Nanobody design against a bacterial four helix bundle protein

The target, a bacterial four helix bundle protein: MERRIELGTRNKEQRTDNGSRRKGDDIAERLLDAVEGAGQMLPGLRLEDASKHVAKQLWRATTGGGANYEEARGAESRADFVHKIRVATKELREAHYWLRVVQRSTWLEPGATDRLVDETDQLVAILVASATTAKSSTSS

The starting nanobody, numbered sequentially along its chain: QVQLVESGGGLVQVGGSLRLSCVVSGSGFASNIIGWYRQAPGKRREMVADINRSGREYYAGSVKGRFTISRDNAKKTSYLQMNNVKPEDTGVYYCRLYIGEGYWGQGTQVTVSS

Here is the predicted structure of the unmutated complex.
Amino acid sequence: MERRIELGTRNKEQRTDNGSRRKGDDIAERLLDAVEGAGQMLPGLRLEDASKHVAKQLWRATTGGGANYEEARGAESRADFVHKIRVATKELREAHYWLRVVQRSTWLEPGATDRLVDETDQLVAILVASATTAKSSTSS
Amino acid sequence: QVQLVESGGGLVQVGGSLRLSCVVSGSGFASNIIGWYRQAPGKRREMVADINRSGREYYAGSVKGRFTISRDNAKKTSYLQMNNVKPEDTGVYYCRLYIGEGYWGQGTQVTVSS
């Protein structure tokens, strides 16, 4: 009888006794926090045509990164997981870029985007590592 | 209307500690990010720390490990605990509630002396 292998699990996570921990819960929560932070910036970016464009792109990329990560968590195979993680990564790299555009502008107060610039950079690195680990996994 | 009032500033010696408070009146405290910024003489106002509605904290690299932000939604108050202060921490400290373009307090002066 074939054994089902959970994607991305080297060791099965303990859900009990450690609170509500599930594989990827911490990263999913950080992505929701990033979406929240991007959303809080949007009203301050709606005053000029250039900042409106950036706001639209930032929102799309940030929400897309989070949504694609959630889809990766439900992937049907290792290859499907890697593909969906790469899509999420691409979106977060774009979000990171747009945040840096805002950071160099005078549209918001200095430092207003620094948290999300740092966080999206970290999330990109985490997702890249996840995809790399999944690609190099042996059959289990 | 939303109003923010900072307090707790003052003179503190290098290596010392100080706790700032930001009391928010009006609506929206519990649902929004609240942050602390500072402005040194001749410099732009810069972010120091923020904390979202669920309590997740973020710190500027220059203060990480030394400062702690917290919030008390029942009191509509944010705290900034400043430990191991350095001369570069001198400045006017402002809290900000992230609603729309943002609401700011009037600021409280922190002066770090050697």

All structures and outcomes here are computed, and none has been tested experimentally.

Round 1 tries Y58L/Y98M, and the complex is predicted to be less stable. Binder Y58 in CDR2 packs on target D114 and R115 and hydrogen bonds to D118, while binder Y98 in CDR3 only grazes target Q40. Both rings disappear and the variant has no reliable pose, so neither mutation can be singled out. The starting design remains the incumbent.

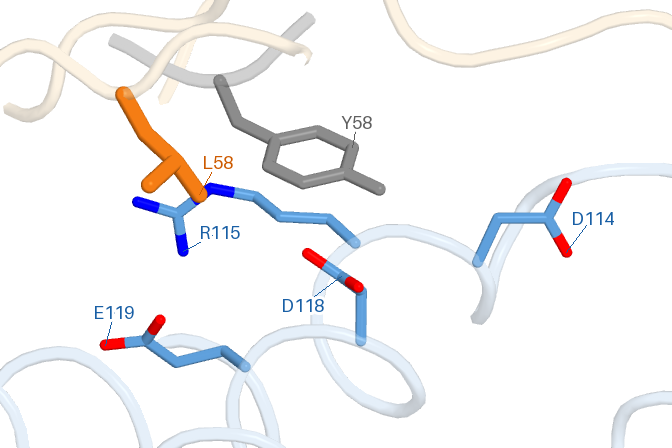
Y58L near target D114, R115, D118 and E119, with the old side chain gray, the new one orange and target residues blue. These views use one predicted model apiece and draw its polar contacts as dashes; the text goes by what most predictions agree on, which may be fewer bonds.

In round 2, after D50N, the binder is predicted to bind more loosely. D50 in CDR2 lies against target R115 and forms a salt bridge with it. Asparagine keeps the size but drops the charge, and the variant cannot be placed with confidence, which suggests that the charge matters.

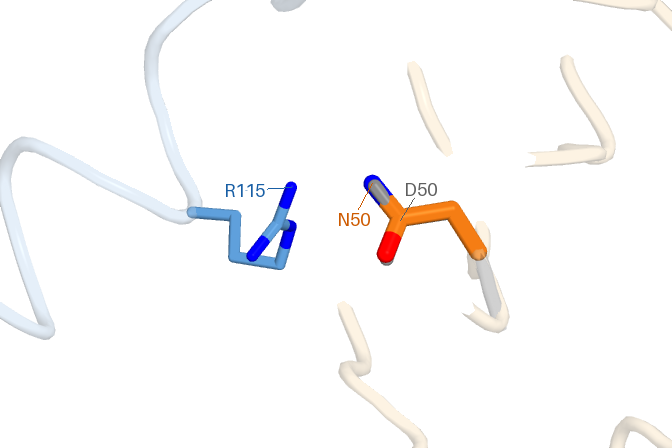
D50N beside target R115, laid onto the earlier design's pose.

Round 3 looks at R96E, which impairs predicted binding. R96 in CDR3 has only glancing contact with target E109 and A112. The variant's pose is uncertain, but an acid this close to E109 would plausibly be repelled.

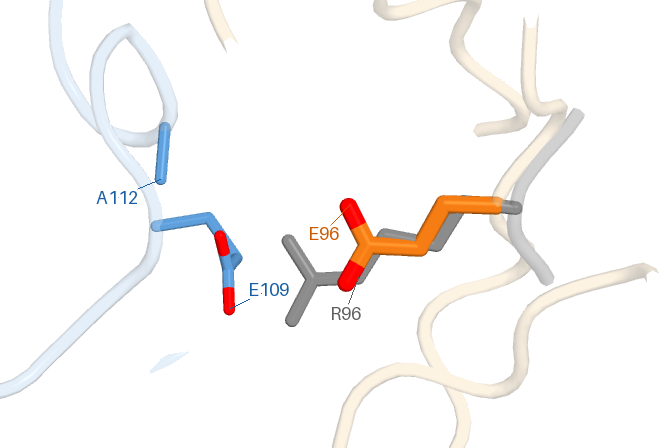
R96E near target E109 and A112.

Round 4 is I33V, and the computed verdict is destabilizing. I33 in CDR1 packs on target Q40. Valine is a carbon shorter and may fill that space less well, though no dependable pose is available to confirm it.

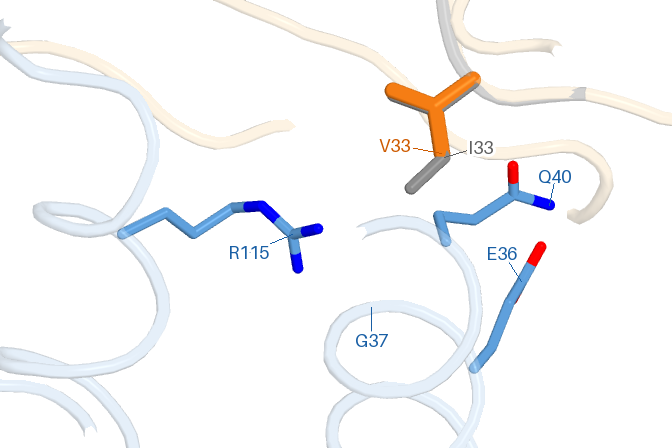
I33V near target E36, G37 and Q40, laid onto the earlier design's pose.

With R56Y in round 5, the complex is expected to be more stable. This CDR2 position gives up its packing and salt bridge with target D33 for a backbone hydrogen bond with target R115. The pose shifts: framework R44 gains hydrogen bonds to the backbone of target T106 and L108, and binder D50 trades packing on R115 for a backbone hydrogen bond. The benefit may come from this reseating as much as from the ring itself. The variant becomes the incumbent.

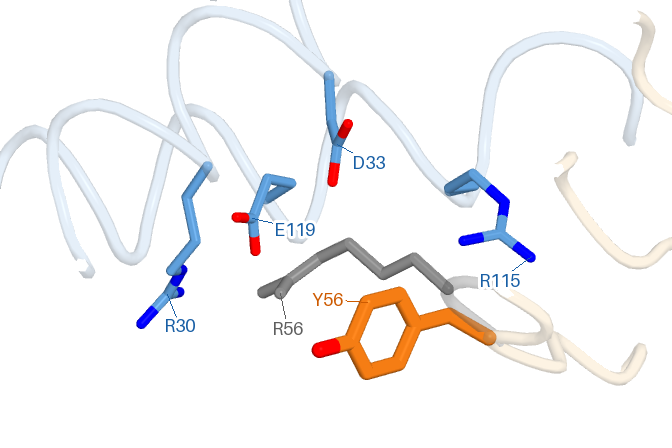
R56Y with target R30, D33, R115 and E119.

After Y98W in round 6, the binder is predicted to bind much tighter. In the incumbent, Y98 packs on target Q40 alone, whereas tryptophan also reaches target M41 and A112. The larger ring appears to cover a hydrophobic patch that tyrosine leaves open. Y98W is carried forward.

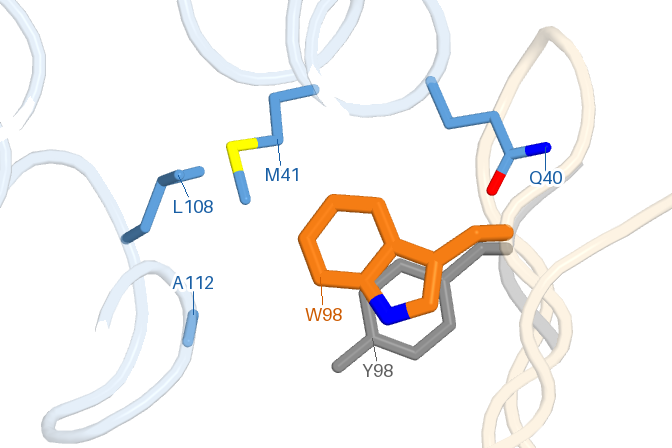
Y98W among target Q40, M41, L108 and A112.

Round 7 examines S54N/G100A, which sharply impairs modelled binding. S54 in CDR2 hydrogen bonds to target D33, and G100 in CDR3 just brushes target P43. Asparagine is bulkier than serine, and alanine restricts a loop that glycine leaves flexible. With no trustworthy pose, either could be responsible, and the pair is dropped.

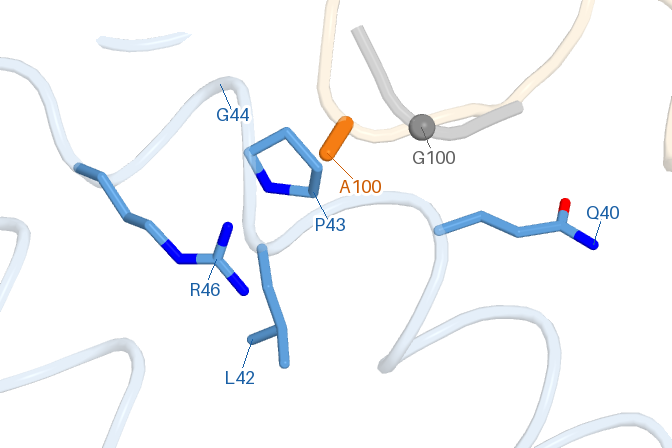
G100A near target Q40, P43 and G44, laid onto the earlier design's pose.

For D50Q/R53Y in round 8, the predicted verdict is strongly destabilizing. In CDR2, D50 forms a salt bridge with target R115, and R53 both packs on and pairs with target E36. The neutral replacements can keep neither charge pair, a plausible reason why no clear pose emerges, although their shares cannot be separated.

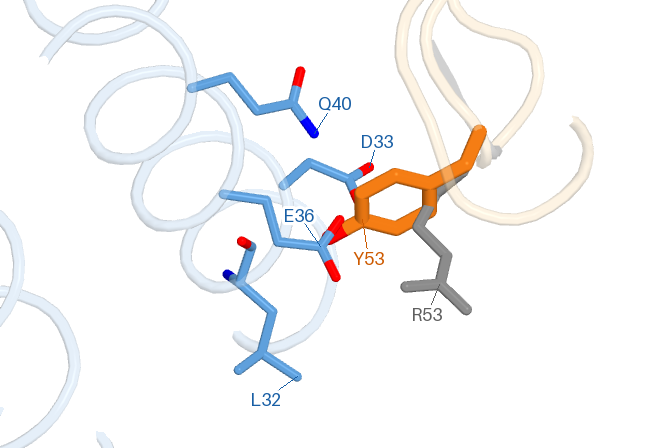
R53Y near target D33, E36 and Q40, laid onto the earlier design's pose.

If the binder takes N52A, as in round 9, the complex is computed to be far less stable. N52 in CDR2 hydrogen bonds to target D33, while alanine has no polar side chain and merely grazes target R115. This mutation comes alone, so the lost bond is a likely cause.

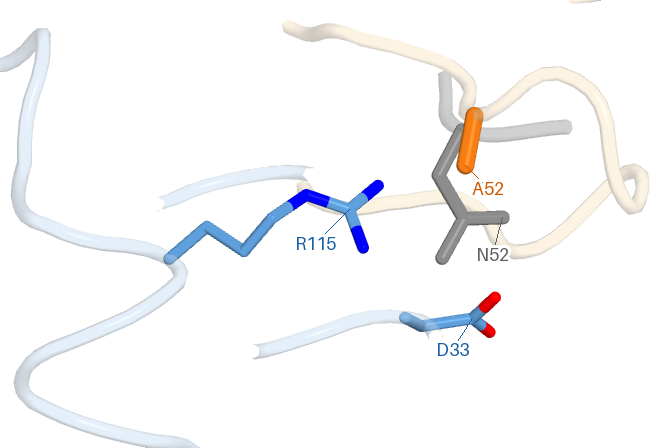
N52A with target D33 and R115.

After N52A/Y58Q in round 10, the binder is expected to bind much more loosely than the incumbent. Besides removing the amide that bonds to target D33, this replaces the ring lying across target D114, R115 and D118. The pose is unresolved, and since N52A is costly by itself, little can be concluded about glutamine.

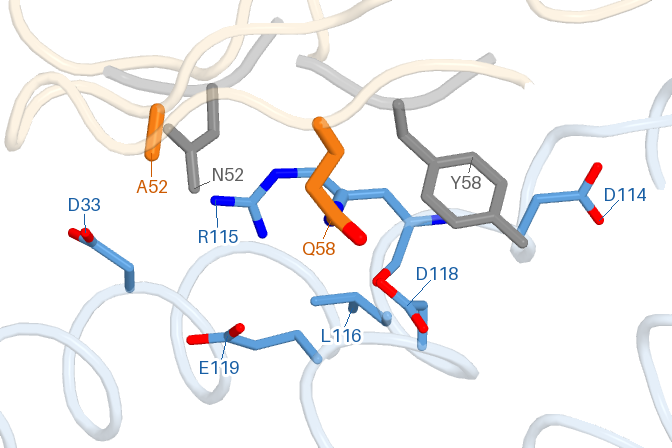
Y58Q and N52A near target D33, D114, R115 and D118.

Round 11 turns to E57A/I99K, which improves predicted binding. Position 57 in CDR2 skims target R115 before and after, and position 99 in CDR3 makes no lasting target contact with either side chain. Binder N32 even loses its hydrogen bond to target Q40, so the contacts do not explain the gain. One possibility is that a more positive binder suits this largely acidic site. Both mutations join the incumbent.

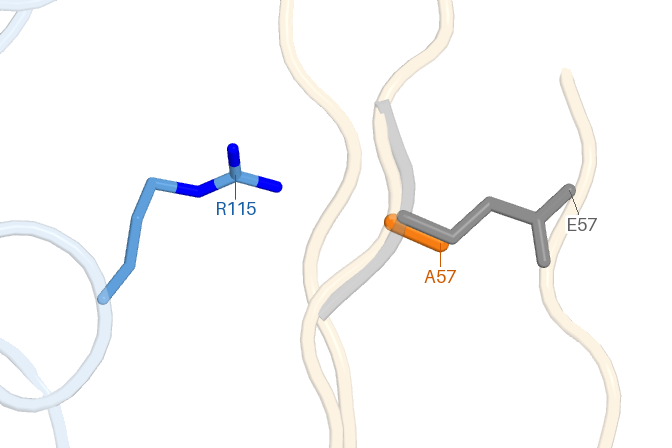
E57A beside target R115.

Round 12 is Y58W, with a computed verdict of strongly destabilizing. Binder Y58 packs along target D114, R115 and D118 and hydrogen bonds to D118. Tryptophan stays aromatic but is larger and lacks the hydroxyl, and the variant has no credible pose. The spot seems to favor the particular shape or polarity of tyrosine.

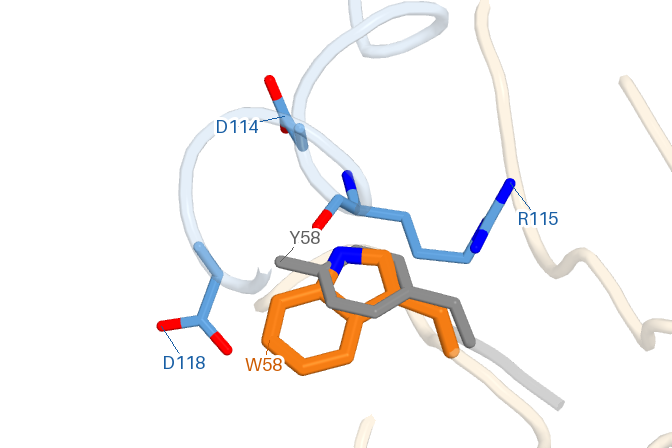
Y58W near target D114, R115 and D118.

Given S54D in round 13, the complex is expected to be far less stable. Binder S54 now only lightly touches target D33. Aspartate puts a negative charge next to that acid, so repulsion is a reasonable inference, though the pose is uncertain.

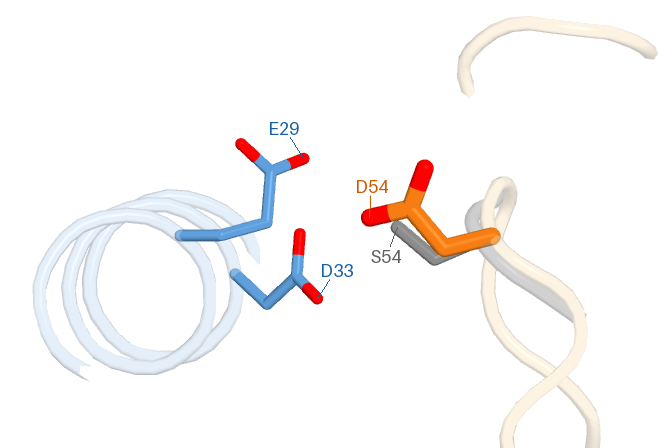
S54D near target E29 and D33, laid onto the earlier design's pose.

After S54T/Y58L in round 14, the binder is predicted to bind far more loosely. Threonine adds a branch near target D33, and leucine removes the ring and hydroxyl that meet target D114, R115 and D118. No firm pose results. Every variant replacing Y58 fares worse, which casts suspicion on leucine without clearing threonine.

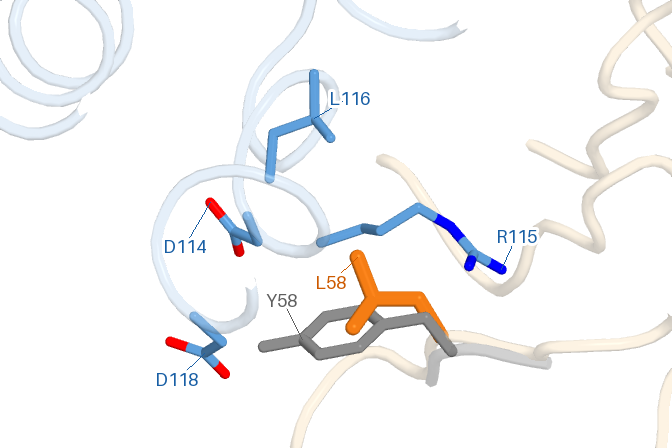
Y58L near target D114, R115 and D118, laid onto the earlier design's pose.

Round 15 looks at N32F/S54N, which improves modelled binding. F32 in CDR1 packs on target Q40, as N32 did, and binder S31 gains a backbone hydrogen bond with Q40. N54 turns a faint contact with target D33 into a hydrogen bond, reaching the acid without adding charge. Neither mutation is tested alone, but asparagine is evidently tolerated here, which hints that G100A or the different background accounts for round 7. The pair is kept.

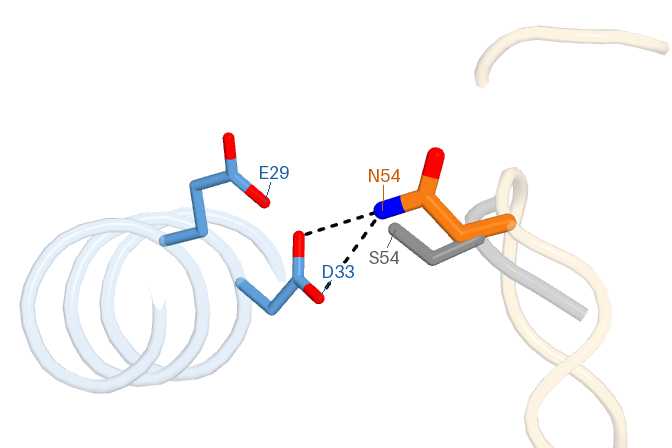
S54N with target E29 and D33.

The best design overall carries N32F/S54N/R56Y/E57A/Y98W/I99K. It has a confidently modelled interface and is predicted to bind far better than the starting nanobody.

Its sequence: QVQLVESGGGLVQVGGSLRLSCVVSGSGFASFIIGWYRQAPGKRREMVADINRNGYAYYAGSVKGRFTISRDNAKKTSYLQMNNVKPEDTGVYYCRLWKGEGYWGQGTQVTVSS

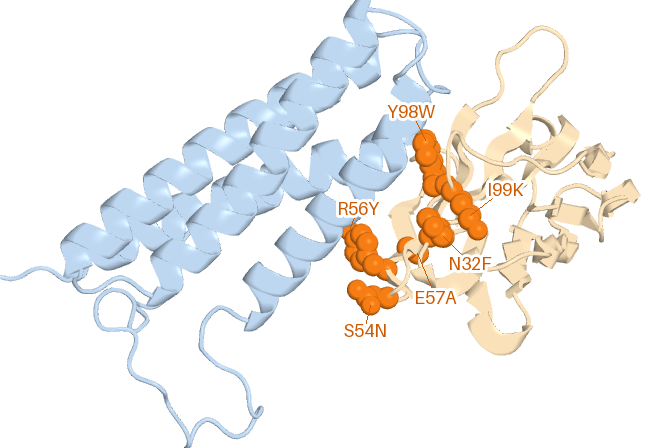
The final complex, with the target pale blue, the binder pale orange and side chains that differ from the start as orange spheres.

For this target, the predictions favor a large aromatic at binder position 98, where tryptophan covers target Q40, M41, L108 and A112, with F32 and I33 also gathered around Q40. They favor matched charges, with binder D50 against target R115, R53 against E36, and R45 and R96 against E109. The target loop from T106 to G111 is also held by framework Y37, R44, M47 and W104. Tyrosine is preferred at position 58, along the target helix bearing D114, R115 and D118, and it beats arginine at 56 despite the lost salt bridge. Near target D33, neutral hydrogen bond donors such as N52 and N54 fare well, although the bond from N52 is not seen in the final model.

The predictions argue against acids at binder positions 54 and 96, neutralizing D50, trimming I33 or N52, and replacing Y58.